Fitting a minibinder to a Streptomyces carrier domain

This site posed the problem of covering a greasy patch ringed by acids. The target, a carrier domain-containing protein from Streptomyces, presented aliphatic and aromatic side chains on its helices, with aspartates and glutamates close by. Burying the former tends to pay, whereas stripping water from a carboxylate is costly unless it gets a polar partner in return. All structures and binding effects here were computed, and none was measured.

Target sequence: MSSVDSLGSTDRTELFDEVRTILVEQCETSPEVAGKLTENDPMSRLGLDSITLAYVFTYFEQKHDLTFENDDIDPLRYTTVGELLDVLATRISEAAAEAR

Starting binder, 89 residues: SKRDEYFEFLRELIRKLMGMKKNGKPSKEVIEKVFEEFFKDSVDEEDLKKILAEFFEEEYEEEEEEEEEEDAEEVMEKMMDKIVNMAYK

The two are predicted to dock like this:
Amino acid sequence: MSSVDSLGSTDRTELFDEVRTILVEQCETSPEVAGKLTENDPMSRLGLDSITLAYVFTYFEQKHDLTFENDDIDPLRYTTVGELLDVLATRISEAAAEAR
Amino acid sequence: SKRDEYFEFLRELIRKLMGMKKNGKPSKEVIEKVFEEFFKDSVDEEDLKKILAEFFEEEYEEEEEEEEEEDAEEVMEKMMDKIVNMAYK
């Protein structure tokens, strides 16, 4: 019964944690920097580039069977981490709606 | 545009890397250098092979007699495959 109760209102927090994991494991972001991120942090604080964004979006593309676009990995698209999370959540929701 | 071509190249590269289920990011400087040299101008095939050899830690072999024309799509696919296979050795 343990896995069923993990669903619910933490989707945004879970999404952010997955992004942190990708940054640390795939993109050479220090765990200290990733752990201190907040949604209000500017993207420039991360030193994010299109390579990093491509890792993030490809992970979610494969997890949710979605297709992201070139503008998704453009660092100029996002001012803050929260804006990146908004786009990720939107793409995931669009993919879920298409699957229904 | 050049931006769109770079992003398409990068999307394909990362898809291959993650499809191999390997952790770790290949060198950002090498990836960007390879794409910039490939896209910047008419990148000489010998220069591209030299850059790939450095990235994959292969011996560079000079081709003295013949040059075969390869289309850009085939060269890109070969480069992506090599980058993926070598990045995690």

The binder initially docked through its first helix. Its Phe7, Leu10, Ile14 and Met18 lay across the target from Ile73 to Tyr59, while its Arg3 and Arg15 formed salt bridges with the target's Asp74 and Glu61, respectively. Every mutation below was in the binder, and each variant was compared with the parent, meaning the best design up to that point.

Given Arg11Lys + Met18Gln, the binder was predicted to bind worse. In the first helix, Arg11 had hydrogen-bonded to the target's Asn70 and Phe68 backbone, and Met18 had rested against its Tyr55, Thr58, Tyr59 and Gln62. The variant had no reliable docked structure, though a polar amide plausibly suited those aromatic rings less than methionine did.

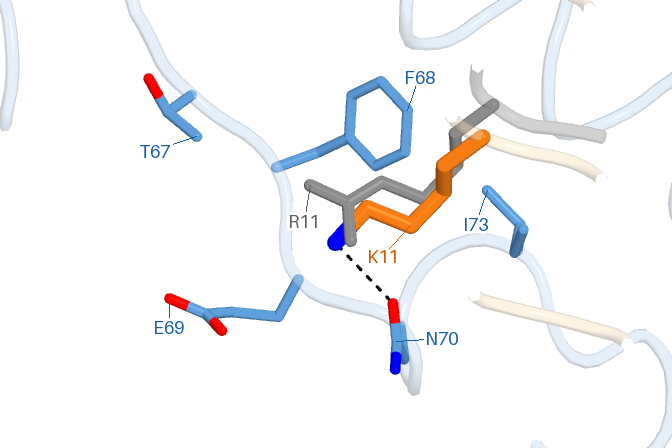
Arg11Lys near the target's Phe68, Asn70 and Ile73, with the old side chain gray, the new one orange and target residues blue. Each close-up shows one of several predicted models, with close polar atoms joined by dashes; the description keeps to bonds found in a majority of the models.

Leu10Val + Val43Gly was computed to be beneficial and became the parent. Leu10 had touched the target's Ser50, Ile51 and Ala54, whereas valine touched only Ile51. Loop position 43 made no lasting contact either way. The binder shifted, bringing Glu59 of its third helix into hydrogen bonds with the target's Ser50, which may explain the gain.

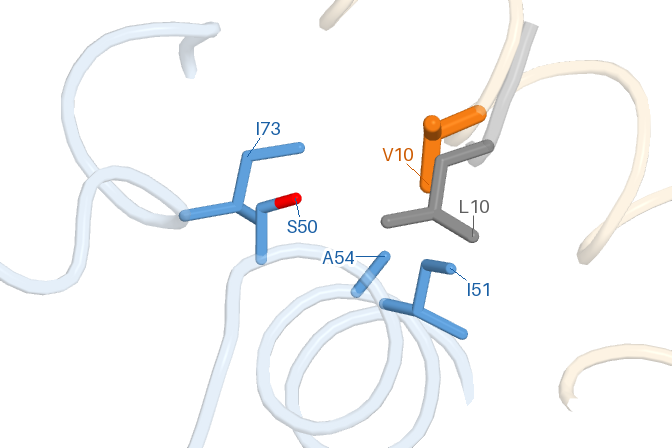
Leu10Val beside the target's Ser50, Ile51, Ala54 and Ile73.

When Ile83Arg was introduced, the modelled complex was far weaker. Ile83, in the fourth helix, had leaned on the target's Ile51, and with arginine no dependable arrangement emerged. A long, charged side chain was probably a poor partner for that hydrocarbon, however acidic the surroundings.

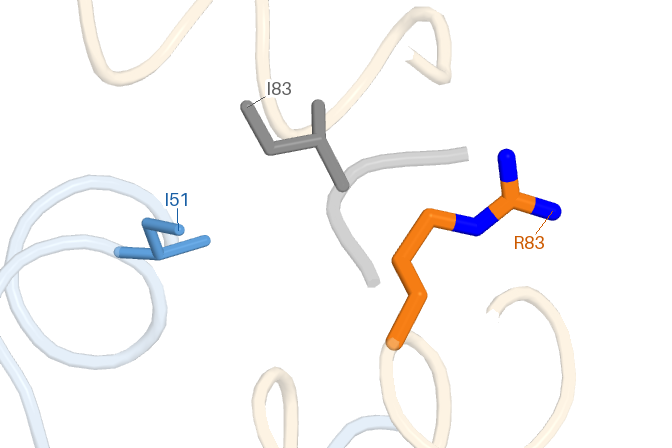
Ile83Arg and the target's Ile51, with the variant superimposed on the parent's pose.

The Met18Phe + Lys89Arg variant was expected to bind less avidly than the parent. Phenylalanine kept methionine's partners and added the target's Gln62, while the C-terminal arginine settled against its Gln26. However, binder Ile83 left the target's Ile51 and binder Glu59 stopped packing against Ser50, so local gains may have cost fit elsewhere.

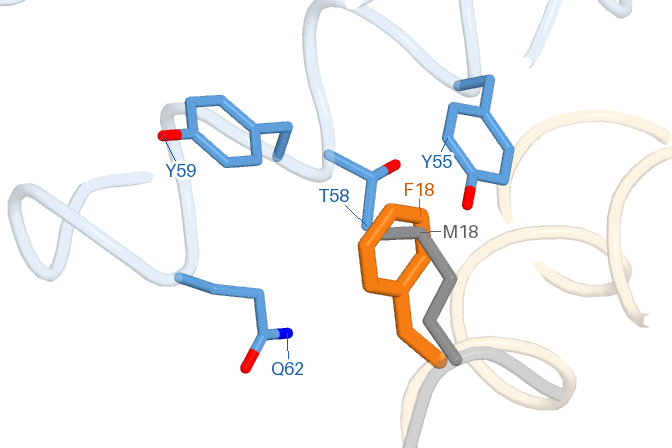
Met18Phe among the target's Tyr55, Thr58, Tyr59 and Gln62.

By the prediction, Phe7Leu strengthened binding, and it was kept. Leucine retained the target's Asn70, Ile73 and Asp74 and gave up Ser50, while binder Val10 now reached Ile73 too. I infer that the smaller side chain let the first helix sit better over that isoleucine.

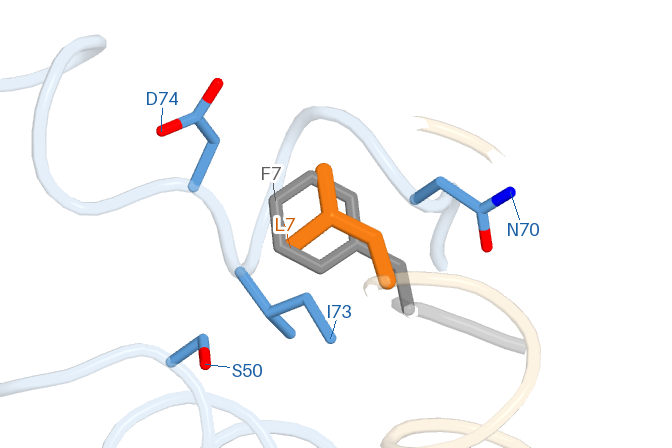
Phe7Leu next to the target's Ser50, Asn70, Ile73 and Asp74.

With Ser42His + Tyr60Asn + Met79Ile, the binder was expected to bind about as tightly, and the parent stayed. Position 42 had no stable contact, Asn60 preserved tyrosine's hydrogen bond to the target's Asp49, and position 79 still only grazed its Ile51. Binder Ile83 and Met86 lost packing, without an evident net cost.

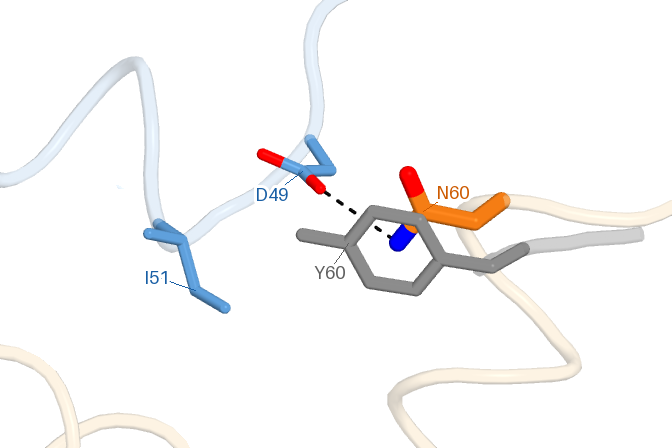
Tyr60Asn with the target's Asp49 and Ile51.

Given Glu8Ser + Gly19Ala + Lys89Arg, the binder was predicted to bind much worse. Glu8 had hydrogen-bonded to the target's Asn70, while Gly19 and Lys89 had merely brushed its Gln62 and Gln26. No trustworthy complex resulted, and those modest contacts did not explain so large a drop.

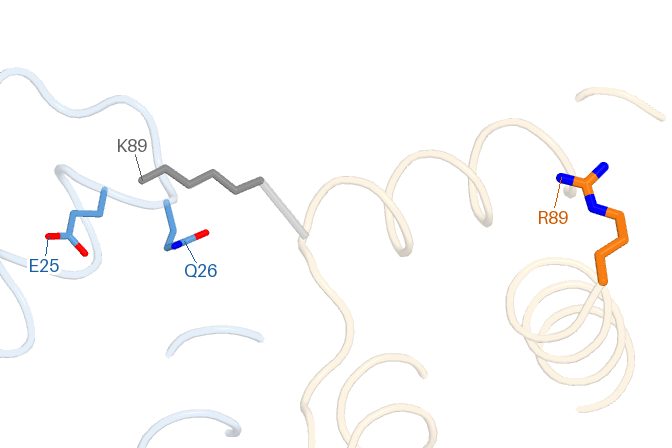
Lys89Arg near the target's Glu25 and Gln26, with the variant overlaid on the parent's pose.

Glu59Asp + Lys89Arg was computed to be strongly detrimental. Glu59 had hydrogen-bonded to both the backbone and side chain of the target's Ser50, whereas Lys89 had been peripheral. The variant's placement was uncertain, but aspartate, one methylene shorter, may have struggled to reach both partners.

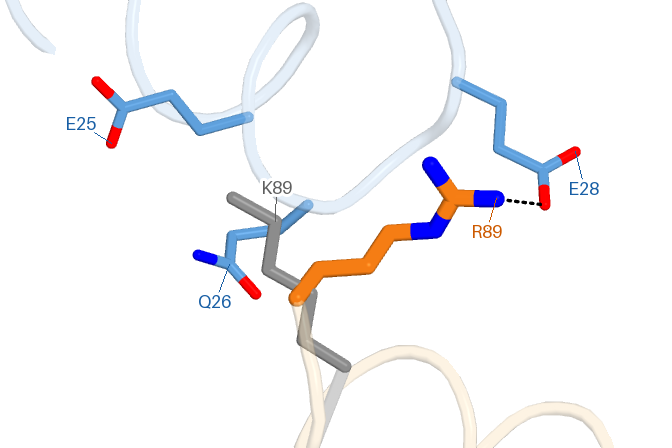
Lys89Arg with the target's Glu25, Gln26 and Glu28.

When Arg11Leu + Glu59Asp was introduced, the predicted complex was far weaker and had no well-defined geometry. Leucine could not donate arginine's hydrogen bonds to the target's Phe68 backbone and Asn70, and the side chain facing its Ser50 was shortened as well. The two effects could not be separated.

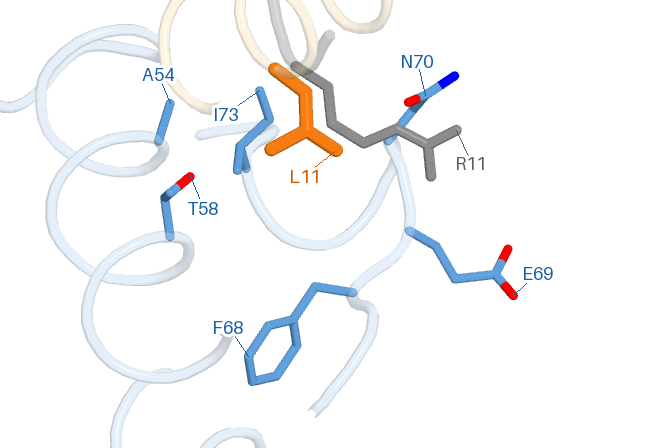
Arg11Leu near the target's Phe68, Asn70 and Ile73.

The Glu8Ser + Tyr60Asn variant was predicted to bind more avidly and became the parent. Ser8 lost glutamate's hydrogen bond to the target's Asn70, but the backbone of binder Asp4 made one instead. Asn60 still hydrogen-bonded to the target's Asp49, without tyrosine's packing. Less bulk and negative charge beside an acidic surface might have helped, although both mutations had appeared in earlier variants that brought no gain.

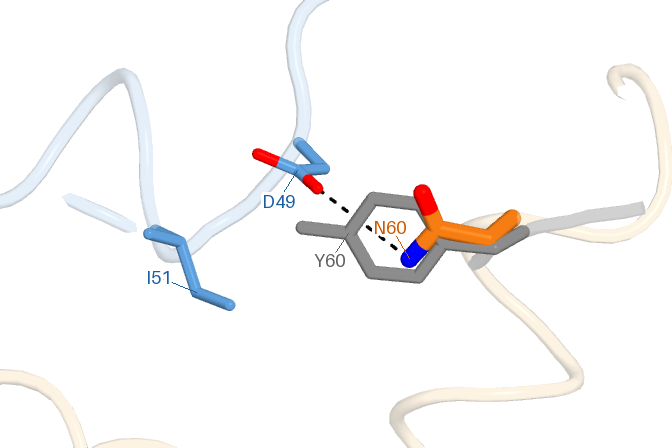
Tyr60Asn beside the target's Asp49 and Ile51.

The calculation suggested that Gly19Ala + Lys89Arg greatly weakened binding. Gly19 had skimmed the target's Gln62 and Lys89 had rested on its Gln26, and neither replacement held a steady contact. Binder Glu59 and Met86 also lost packing on the target's Ser50 and Thr52, suggesting a wider disturbance.

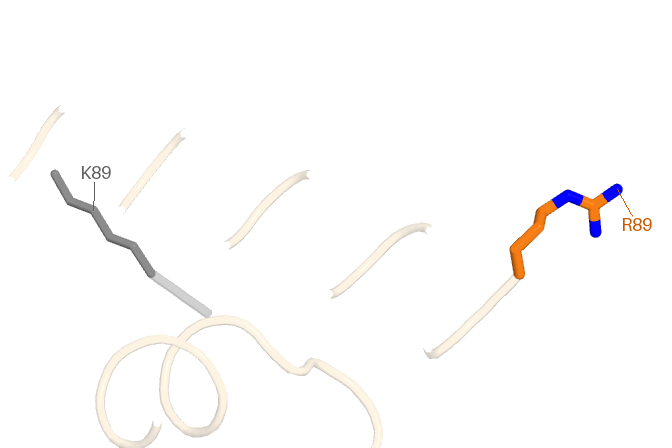
Lys89Arg with the parent laid onto the variant's pose, and no target residue near enough to draw.

With Glu59Asp alone, the binder was expected to bind less tightly. Aspartate kept a hydrogen bond to the target's Ser50 side chain but lost the one to its backbone, along with packing on Asp49, Ser50 and Pro75. Since the charge was unchanged, reach was the likely issue, consistent with both earlier variants carrying this mutation.

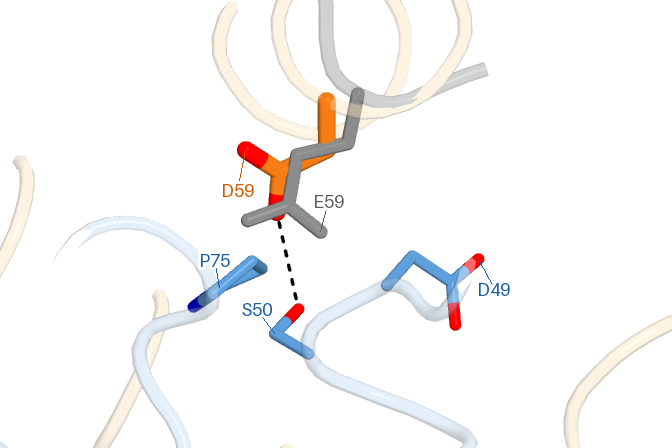
Glu59Asp facing the target's Asp49, Ser50 and Pro75.

Given Arg15Lys + Met18His, the binder was predicted to bind far worse. Arg15 had formed a salt bridge with the target's Glu61, which the shorter lysine hardly reached. His18 kept the target's Tyr55 and Thr58 but lost Tyr59 and a backbone hydrogen bond to Gln62. Either loss could have loosened this end of the first helix.

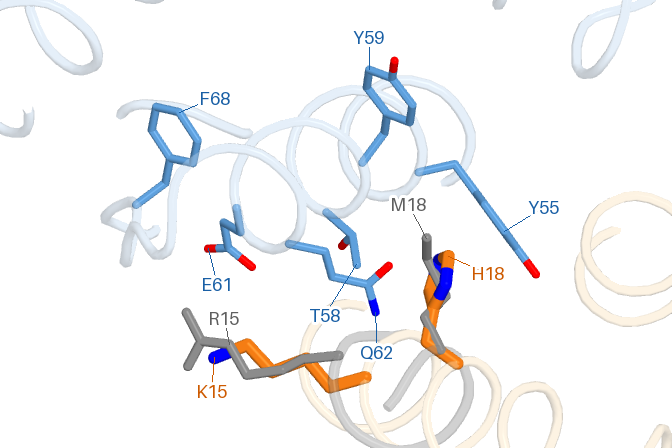
Arg15Lys and Met18His with the target's Tyr55, Thr58, Tyr59 and Glu61.

Arg15Tyr + Met79Asp was computed to be severely detrimental, and no credible docking was found. Tyrosine could not replace the salt bridge to the target's Glu61, and aspartate put a charge where methionine had lightly touched its Ile51. Both were plausible causes.

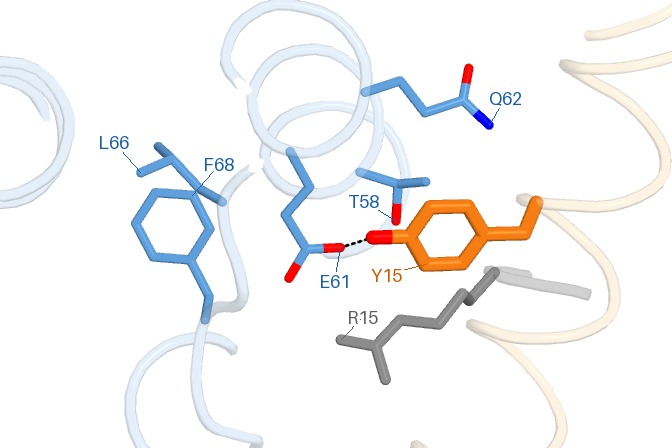
Arg15Tyr near the target's Thr58, Glu61 and Phe68.

When Arg11Leu + Gly19Ala + Ala87Val was introduced, the modelled complex was tighter, and all three were carried forward. Leu11 traded arginine's contacts with the target's Phe68 and Asn70 for packing on Ile73, while binder Arg15 gained a hydrogen bond to the Phe68 backbone. Val87 packed against the target's Tyr55, which alanine had scarcely reached, and Ala19 remained marginal. Better hydrophobic coverage probably helped, but Arg11Leu and Gly19Ala had each fared badly in other combinations.

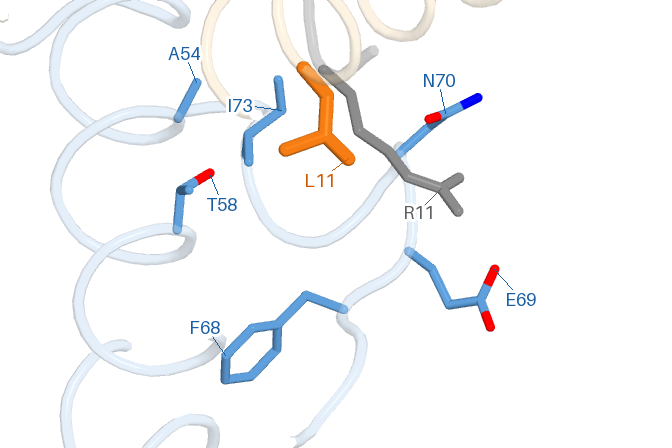
Arg11Leu among the target's Ala54, Thr58, Phe68 and Ile73.

The Asn23Pro + Ile83Met variant was expected to bind far less avidly than the parent. Position 23 had no stable contact before or after, though proline could have distorted the first helix. Met83 lost isoleucine's contact with the target's Ile51, as did binder Phe56, so the hydrophobic cluster there seemed to loosen.

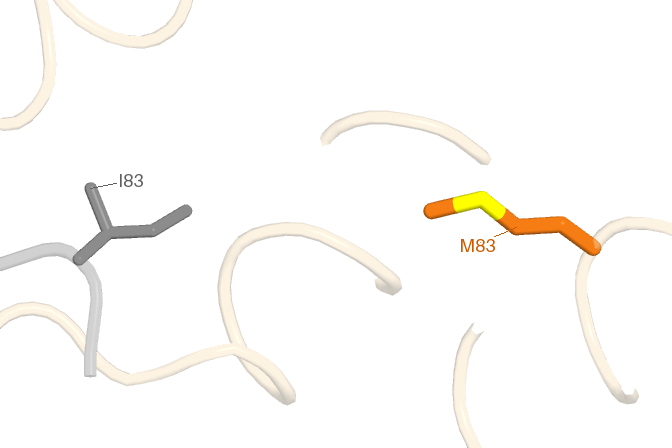
Ile83Met with the parent superimposed on the variant's pose, and no target residue within drawing range.

By the prediction, Ile14Val + Phe56Tyr + Lys89Arg left binding essentially unchanged, so the parent remained. Val14 kept the target's Ala54 and Thr58, and Tyr56 kept its Ile51. Arg89 added a salt bridge to the target's Glu28 and a hydrogen bond to its Gln26 backbone, while binder Met79 left Ile51. Polar contacts at the rim may have earned little because water competes for them.

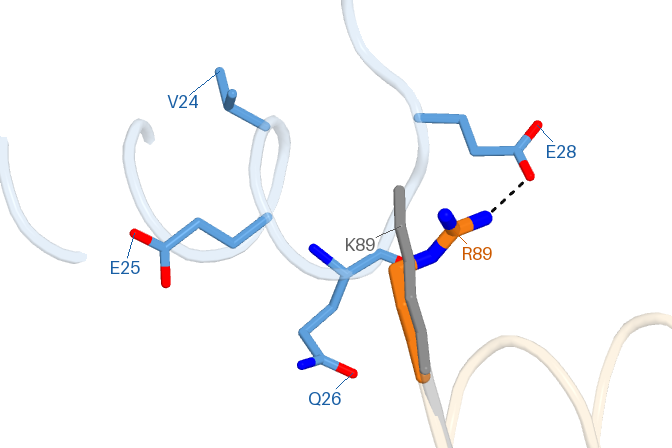
Lys89Arg beside the target's Glu25, Gln26 and Glu28.

With Arg3Asn + Met86Tyr, the binder was expected to bind much less tightly. Tyr86 kept methionine's partners and added hydrogen bonds to the target's Thr52 and Cys27 backbone. However, Asn3 lost the salt bridge to the target's Asp74, and binder Val10 and Met79 came away from Ile73 and Ile51, respectively. Those losses apparently outweighed the additions.

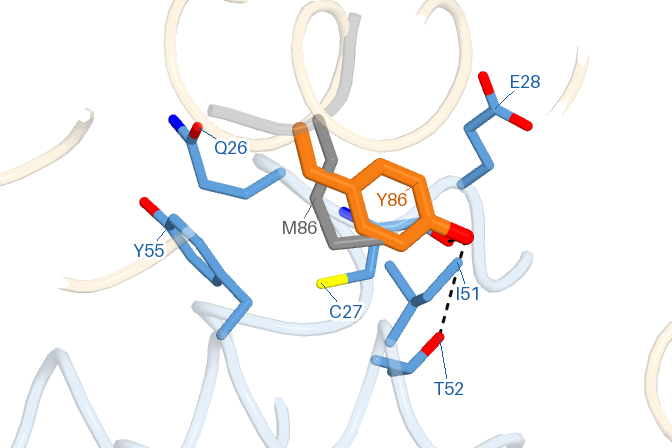
Met86Tyr among the target's Cys27, Glu28, Ile51, Thr52 and Tyr55.

Given Arg15Gln + Glu59Leu + Lys89Gln, the binder was predicted to bind far worse, with no reliable pose. Gln15 lacked the charge that had paired with the target's Glu61, Leu59 had no side-chain acceptor for its Ser50, and Gln89 replaced a lysine resting on Gln26. Removing two polar anchors together probably accounted for the drop.

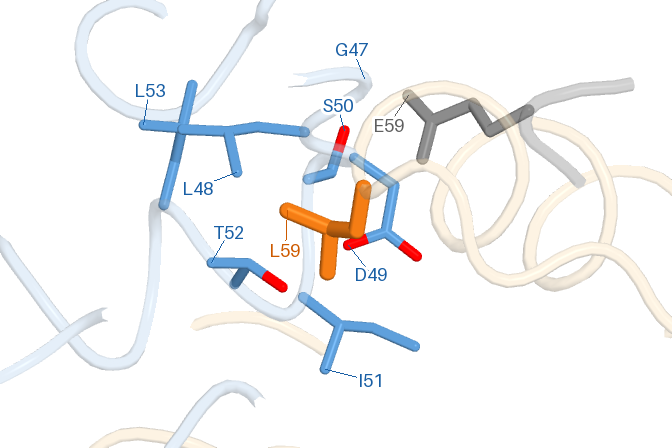
Glu59Leu near the target's Asp49, Ser50 and Ile51, with the variant laid onto the parent's pose.

The best design overall carried Phe7Leu + Glu8Ser + Leu10Val + Arg11Leu + Gly19Ala + Val43Gly + Tyr60Asn + Ala87Val. It was predicted to bind far better than the starting binder, with a confidently modelled interface.

Final sequence: SKRDEYLSFVLELIRKLMAMKKNGKPSKEVIEKVFEEFFKDSGDEEDLKKILAEFFEEENEEEEEEEEEEDAEEVMEKMMDKIVNMVYK

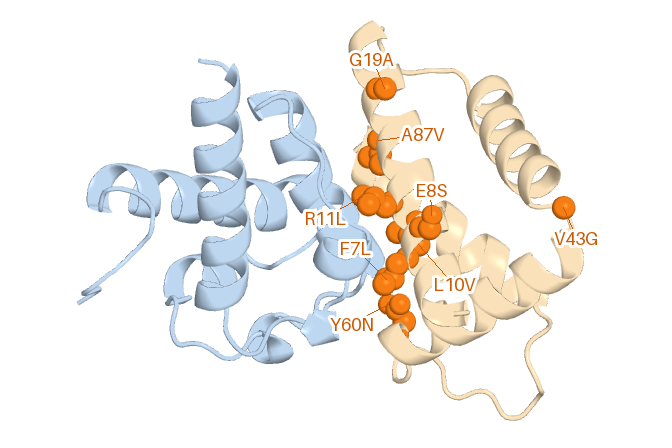
The final complex, with the target pale blue, the binder pale orange and side chains that differ from the start as orange spheres.

The predictions favored moderately sized hydrophobic side chains over the target's greasy patch. Binder Leu7, Val10 and Leu11 covered its Ile73, Ile14 covered Ala54 and Thr58, and Met18, Met86 and Val87 met Tyr55. The target's Ile51 drew a cluster including binder Phe56, Met79 and Ile83. Around the patch, they favored polar side chains with enough reach: binder Arg3 for the target's Asp74, Arg15 for Glu61, and Glu59 for Ser50, despite neighboring acids. A small amide at binder position 60 sufficed for the target's Asp49.

The clearest things to avoid were arginine at binder position 83 and shortening Glu59, both tested alone. Every variant replacing binder Arg3, Arg15 or Met18 was also predicted to be weaker, though always alongside other mutations, and Lys89Arg never appeared in an improved variant. Overall, the predictions favored preserving the central packing and its polar anchors over adding contacts at the edge.